The target is a DUF302 domain-containing protein from Coriobacteriia.

Target sequence: MELAYARSCRAPYETIVEAVEQIAAAHGFRISEKRDIQAMLAAKGFSIAPLTIFEVLPIGEGTEWSDLPEVIVRCRLHVAVIDDETHVGVLRPAALCDALLRSPVEDLIRDLDAAVVAFVDEIAAT

Starting minibinder sequence: MKKIRKAELYLKADDYELRFKVSLKKNEVDVDFEENYQRLESKLSIEVFISFIMTYVEYKVSEEFDEEDAKKLDKKLGKFFEKIFGGDDER

Predicted structure:
Amino acid sequence: MELAYARSCRAPYETIVEAVEQIAAAHGFRISEKRDIQAMLAAKGFSIAPLTIFEVLPIGEGTEWSDLPEVIVRCRLHVAVIDDETHVGVLRPAALCDALLRSPVEDLIRDLDAAVVAFVDEIAAT
Amino acid sequence: MKKIRKAELYLKADDYELRFKVSLKKNEVDVDFEENYQRLESKLSIEVFISFIMTYVEYKVSEEFDEEDAKKLDKKLGKFFEKIFGGDDER
């Protein structure tokens, strides 16, 4: 299983970054953190292409999501420029479960995995 | 550009042994990850690699390490990223 699900985008980088913020709630996510990795590395003297990493969490009080490990629930989504093209992707909860927890992927984790894939697909369609 | 940058992060605590070996060639990262005699090899893009290492570090700091070991890991990570992104003259 590949570690990430990613799509190429037609819209410019800044538009896709904004789309993540605007679309998250409709897919049941809130953004808990946004990191401009390009700016962070530039402050230390390193130059890379644009890269933003978001941390997103499922919205839900008293939901089944609270039973999952935080490492699975705290989903990391990236927006990057690769060869002058904008890409959006996410570390897959199912892949992290396999790689880090080395446990069977349960239905709840499959549901979260499907939700982040759908989120990425809608962002990429912008 | 065929320049290959390599870095290794190694950490050992009482009941724990961790090794990341990384080769960066252009925008592709070969990862050789070993934890307590279990091994994962993978080929990642740079953005996926950064996301994964951030996720992994947060997981290990929250689950395995006391405060002293977390500081050691943070220092080692800084040097590890300098090797990958900045070469020998960055701190």

All structures and binding outcomes here are computed predictions, not measurements.

Q: Do the binder edits Met54→Leu and Asp74→His help binding, hinder it, or neither?

A: Neither, by prediction. In the binder's first helix, Met54 rests against target Arg35 and Arg76, whereas the shorter leucine only grazes these and Ile53. Position 74 has no steady contact either way. The starting design remains the incumbent, the best so far, on which the next step builds.

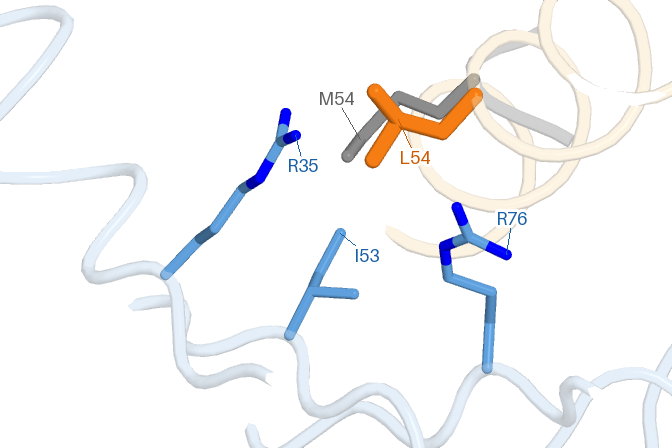
Met54→Leu near target Arg35, Ile53 and Arg76, with the old side chain gray, the new one orange and target residues blue. The close-ups each come from a single predicted structure, whose polar contacts are dashed; some don't hold up in repeat predictions, and the text doesn't count them.

Q: Does Ser51→Lys gain or lose affinity compared with the incumbent?

A: It loses predicted affinity and is dropped. Binder Ser51, in the first helix, sits against target Leu91, and the lysine variant cannot be placed reliably. A long, charged chain probably fits this spot poorly.

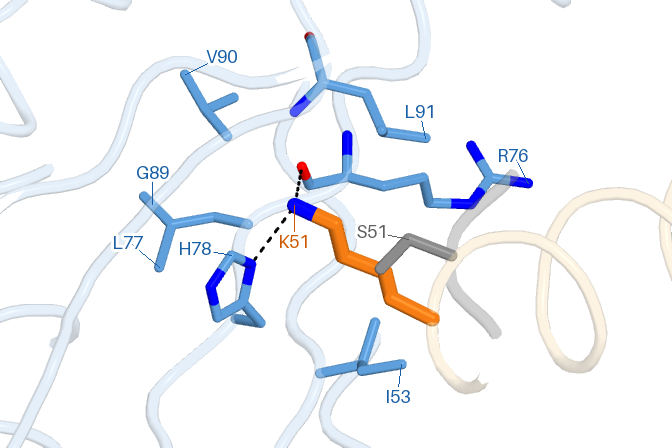
Ser51→Lys among target residues including Ile53, Arg76, His78 and Leu91.

Q: Is Phe52→Met likely to gain or lose affinity?

A: It is expected to lose affinity, so Phe52 stays. This first-helix ring nestles among target Leu3, Leu96 and Leu100. Methionine yields no dependable binding arrangement, suggesting that a flexible chain cannot replace the broad, rigid ring.

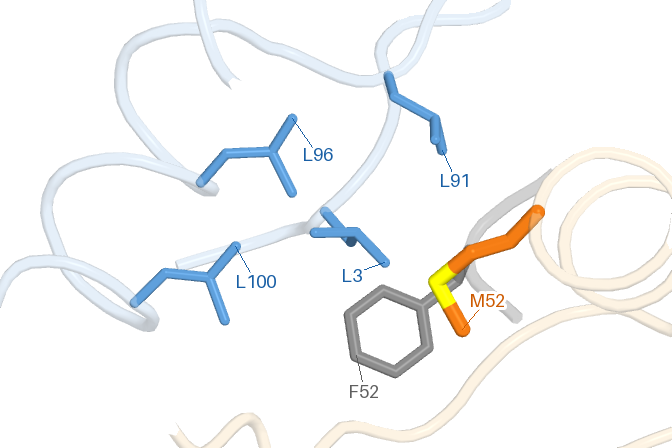
Phe52→Met with target Leu3, Leu91, Leu96 and Leu100.

Q: What is the verdict on Glu35→Leu with Tyr59→Ala?

A: A predicted hindrance, and both are discarded. Binder Glu35, on the third strand, only brushes target Arg102, while first-helix Tyr59 lies against target Val71, Leu100 and Leu101. The variant's placement is uncertain. Losing the ring over that nonpolar patch is a plausible cause, but this step does not separate the edits.

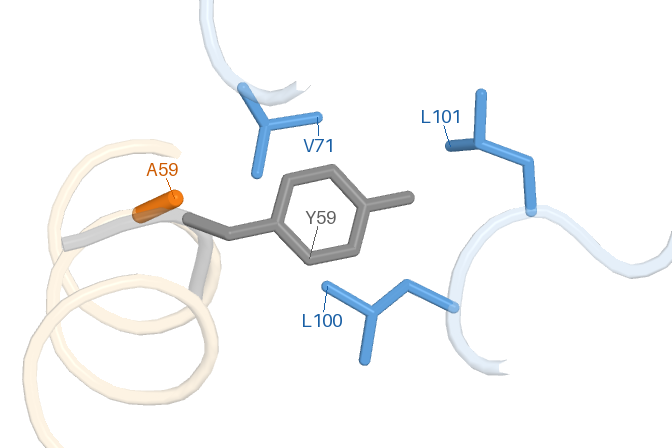
Tyr59→Ala near target Val71, Leu100 and Leu101, with the variant laid onto the earlier design's pose.

Q: How does affinity change with Phe33→Tyr and Glu90→Phe?

A: Modelled affinity is about the same, and the incumbent stays. Either ring at binder strand position 33 just reaches target Arg102. In the binder's tail, Glu90 skims target Lys44, whereas phenylalanine meets target Ile37 and Leu41, a nonpolar contact that brings the pair no clear benefit.

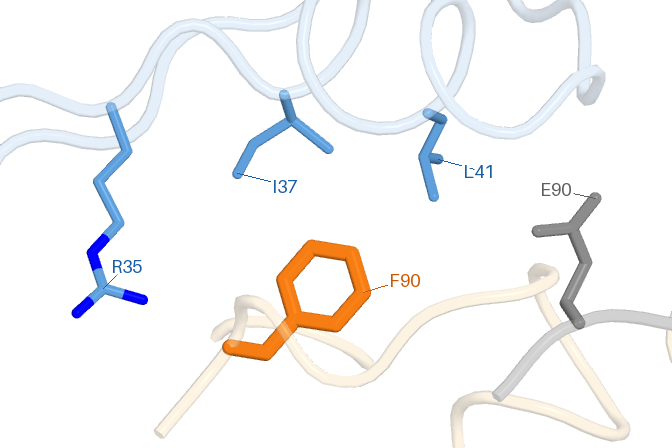
Glu90→Phe near target Arg35, Ile37 and Leu41, with the old binder laid onto the new pose.

Q: Is Glu58→Ala likely to raise or lower affinity?

A: Predicted affinity holds, and the edit is not kept. First-helix Glu58 forms a salt bridge with target Arg76 but lies near the like-charged target Glu55. Alanine, hardly reaching Arg76, removes both attraction and repulsion, which may cancel. Elsewhere, binder Met54 shifts from target Arg35 to Ile37, binder Gln38 loses its hydrogen bond to target Arg102, and binder Tyr59 leaves target Leu101.

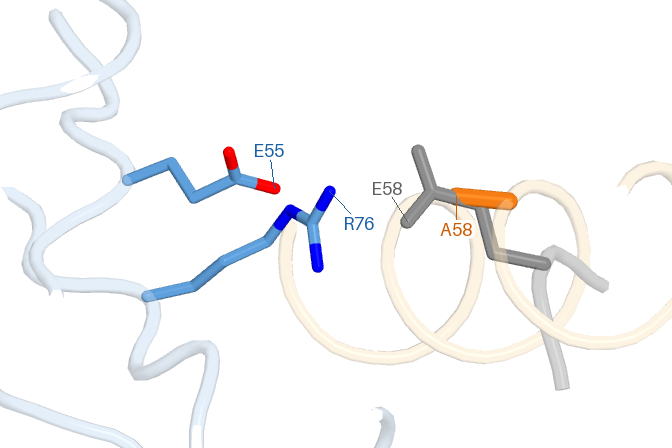
Glu58→Ala beside target Glu55 and Arg76.

Q: Is Glu90→Asn a help, a hindrance, or neither?

A: Neither, really, in the prediction, so Glu90 remains. Its faint touch on target Lys44 gives way to no lasting contact. With phenylalanine also tolerated, this tail position seems to matter little.

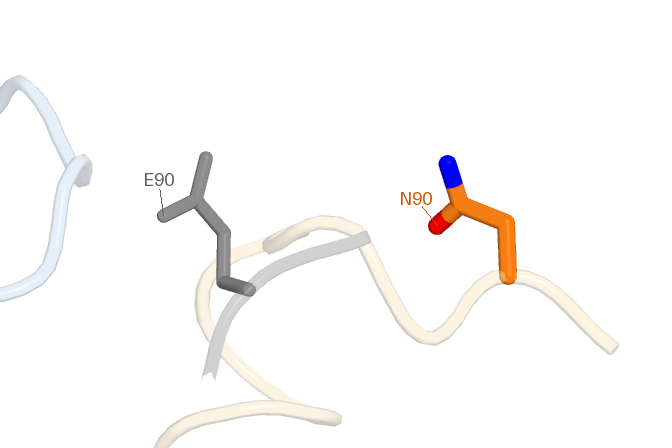
Glu90→Asn, with the old binder laid onto the new pose and no target residue close enough to draw.

Q: Do Glu47→Gln and Ser51→Asp together gain or lose affinity?

A: They lose computed affinity and are set aside. First-helix Glu47 lies across target Leu51, His78, Ala80 and Ile82, and binder Ser51 meets target Leu91. The variant has no trustworthy placement. Burying a charge at position 51 could explain both this and the lysine result, although Gln47 may contribute.

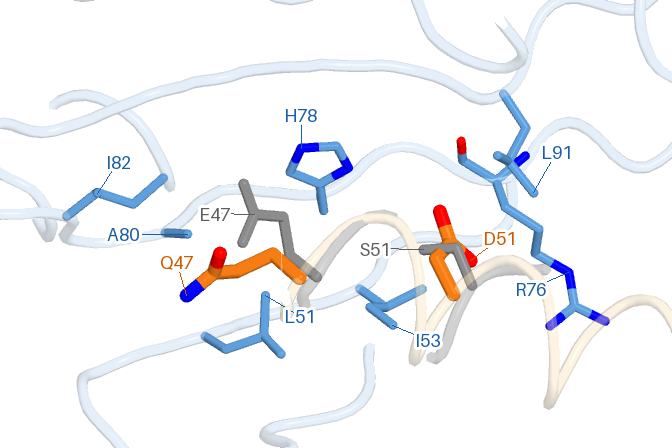
Glu47→Gln and Ser51→Asp with target residues including Leu51, His78, Ala80, Ile82 and Leu91.

Q: What is Glu35→Tyr likely to do to affinity?

A: Affinity is expected to hold, and the incumbent stands. The light touch on target Arg102 disappears. Binder Ile50, Glu58 and Glu82 gain contacts with target Leu51, Arg35 and Phe46 respectively, while binder Gln38, Glu47 and Met54 lose interactions, perhaps evening things out.

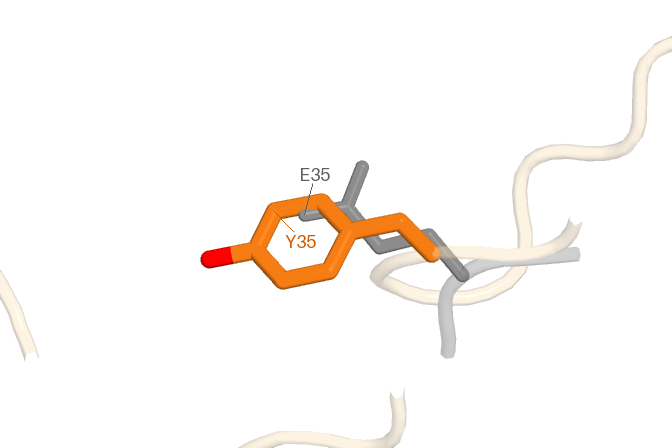
Glu35→Tyr, with the old binder laid onto the new pose and no target residue within drawing range.

Q: Does Glu58→Leu help, hinder, or do neither?

A: It hinders predicted binding and is dropped. Leucine cannot keep the salt bridge to target Arg76, and no convincing complex emerges. Since alanine is tolerated, the lost charge alone is an unlikely cause. A bulkier nonpolar group may sit badly beside target Glu55 and Arg76.

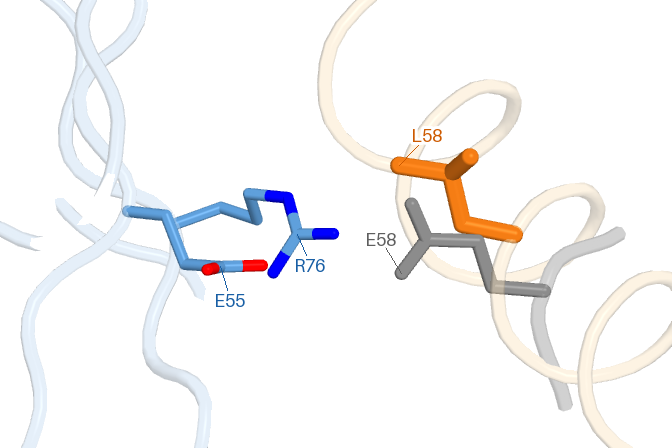
Glu58→Leu beside target Glu55 and Arg76.

Q: Do Tyr37→Asp and Thr55→Leu gain or lose affinity against the incumbent?

A: They gain predicted affinity, and both carry forward. Binder loop position 37 has no stable contact before or after. First-helix Thr55 hydrogen-bonds to target Arg76 and touches Leu96, whereas leucine presses against target Val71, Arg76 and Leu91. Fuller nonpolar packing may outweigh the lost bond, though neither edit is tested alone.

Nearby, binder Ile50 gains target Leu51, and binder Glu58 gains a salt bridge to target Arg35. Binder Met54 trades target Arg76 for Ile37, while binder Tyr59 loses target Leu101.

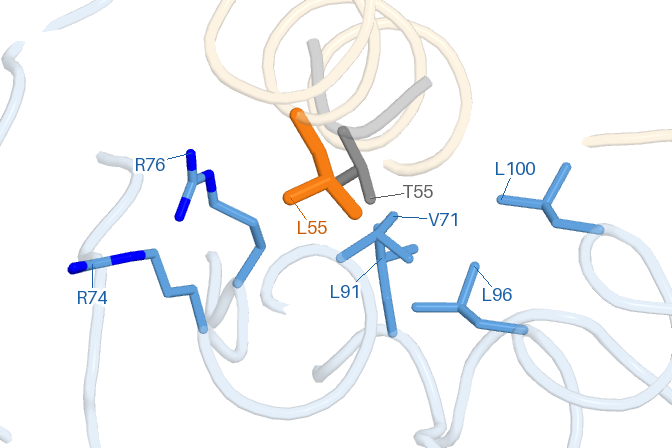
Thr55→Leu among target Val71, Arg74, Arg76, Leu91, Leu96 and Leu100.

Q: Are Val48→Gly and Glu58→Pro likely to raise or lower affinity?

A: They are predicted to lower it greatly, and neither is kept. Binder Val48 contacts target Ala4, while binder Glu58 pairs with target Arg35 and Arg76, close to target Glu33. The variant cannot be positioned with confidence. Besides removing these side chains, flexible glycine and a mid-helix proline could each destabilize the first helix.

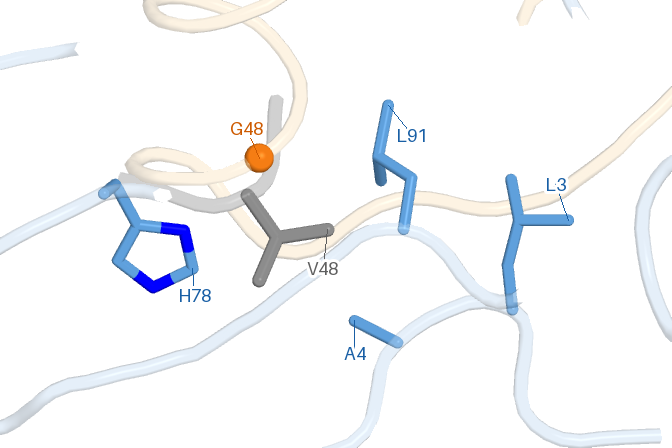
Val48→Gly near target Leu3, Ala4, His78 and Leu91.

Q: What is the verdict on Ile50→Trp?

A: A hindrance in the model, so Ile50 stays. This first-helix residue leans on target Leu51, and tryptophan leaves the binding arrangement unresolved. Its large double ring probably needs more room than the site offers.

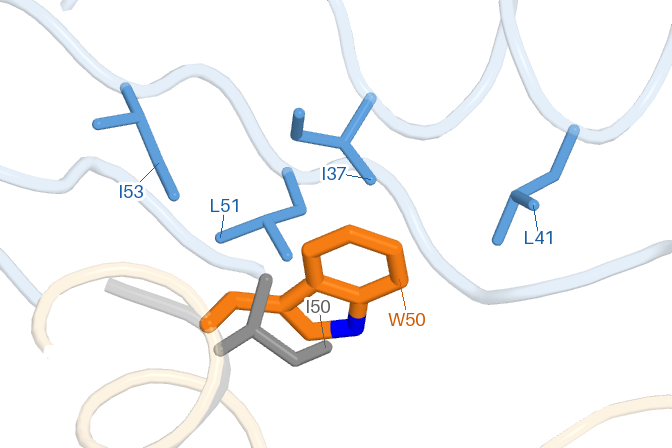
Ile50→Trp with target Ile37, Leu41, Leu51 and Ile53.

Q: Does Tyr59→Arg gain or lose affinity?

A: It loses computed affinity and is discarded. In this comparison, binder Tyr59 only grazes target Glu70. Arginine forms a salt bridge there but also lies against the like-charged target Arg74. Binder Leu40 gains target Leu100, yet binder Met54 loses target Arg35 and Ile37, and binder Leu55 loses target Leu91. Repulsion and looser packing may outweigh the new bridge.

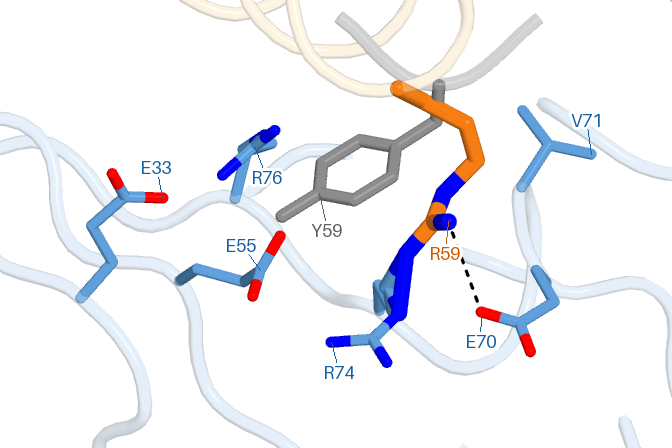
Tyr59→Arg with target residues including Glu70, Val71 and Arg74.

Q: Is Glu47→Pro likely to gain or lose affinity?

A: It is expected to gain, and joins the incumbent. Proline keeps glutamate's contacts with target His78, Ala80 and Ile82 and adds target Leu51, while binder Asn27 gains a hydrogen bond to target Asp83. A compact, uncharged ring plausibly suits this largely nonpolar sheet surface, and proline is generally tolerated near the start of a helix.

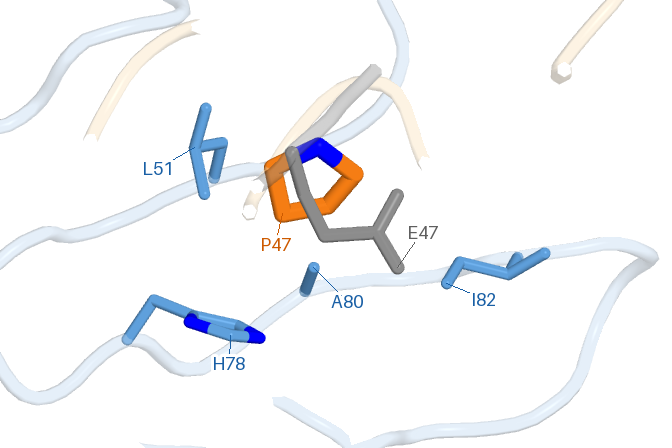
Glu47→Pro against target Leu51, His78, Ala80 and Ile82.

Q: Is Asp74→Tyr a help, a hindrance, or neither?

A: A predicted help, and it is kept. Neither side chain at this second-helix position makes sustained contact with the target, so the contacts do not explain the gain.

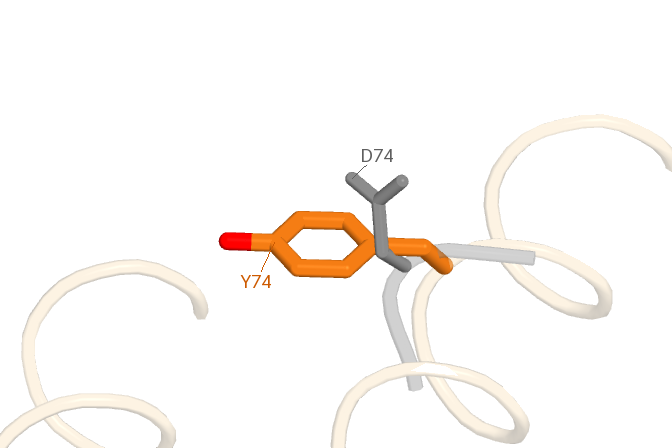
Asp74→Tyr, with no target residue near enough to draw.

Q: How does Gln38→Trp compare with the incumbent in affinity?

A: It gains modelled affinity and is adopted. On the binder's fourth strand, Gln38 touches and hydrogen-bonds to target Arg102. Tryptophan hydrogen-bonds to target Asp98 instead and covers Ala99 and Arg102, probably benefiting from a broad ring that also carries a donor. Binder Phe52 gains target Leu91 and Ala99, while binder Leu55 takes over its contact with target Leu100.

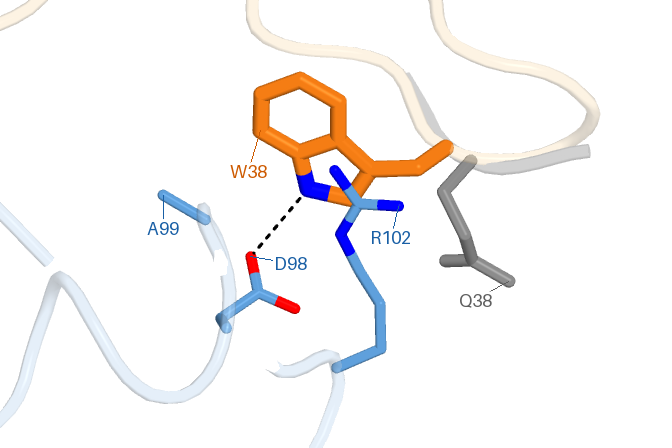
Gln38→Trp beside target Asp98, Ala99 and Arg102.

The best design combines Tyr37→Asp, Gln38→Trp, Glu47→Pro, Thr55→Leu and Asp74→Tyr. It is predicted to bind far better than the start, with a confidently modelled interface.

Final sequence: MKKIRKAELYLKADDYELRFKVSLKKNEVDVDFEENDWRLESKLSIPVFISFIMLYVEYKVSEEFDEEDAKKLYKKLGKFFEKIFGGDDER

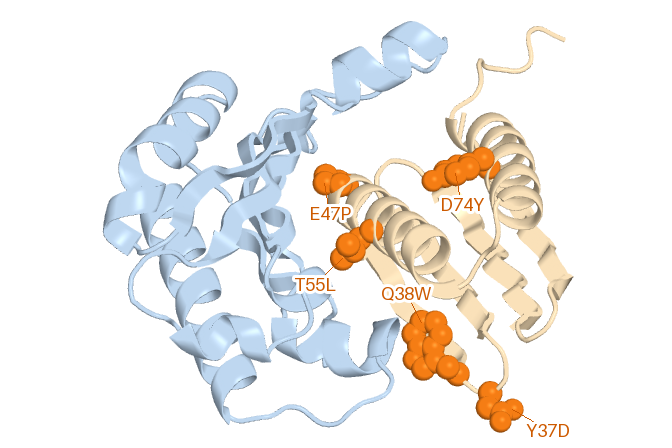
The final complex, with the target pale blue, the binder pale orange and side chains that differ from the start as orange spheres.

The predictions favor a binder whose first helix presents a mostly nonpolar face: compact Pro47 on the target's sheet, moderately sized Ile50 against target Leu51, and small Ser51 beside target Leu91. Aromatic Phe52 and Tyr59, together with Leu55, cover the target's leucine-rich patch and Val71. Beside the helix, they favor Trp38, which combines packing with a hydrogen bond to target Asp98. Binder Glu58 pairs with target arginines, although alanine is tolerated in the starting design, and binder Tyr74 helps for no visible reason.

They disfavor a bulky ring at binder position 50, methionine at 52, leucine at 58 and arginine at 59. Charge at 51 and helix-breaking residues within the first helix also look best avoided, though that evidence rests partly or wholly on paired edits.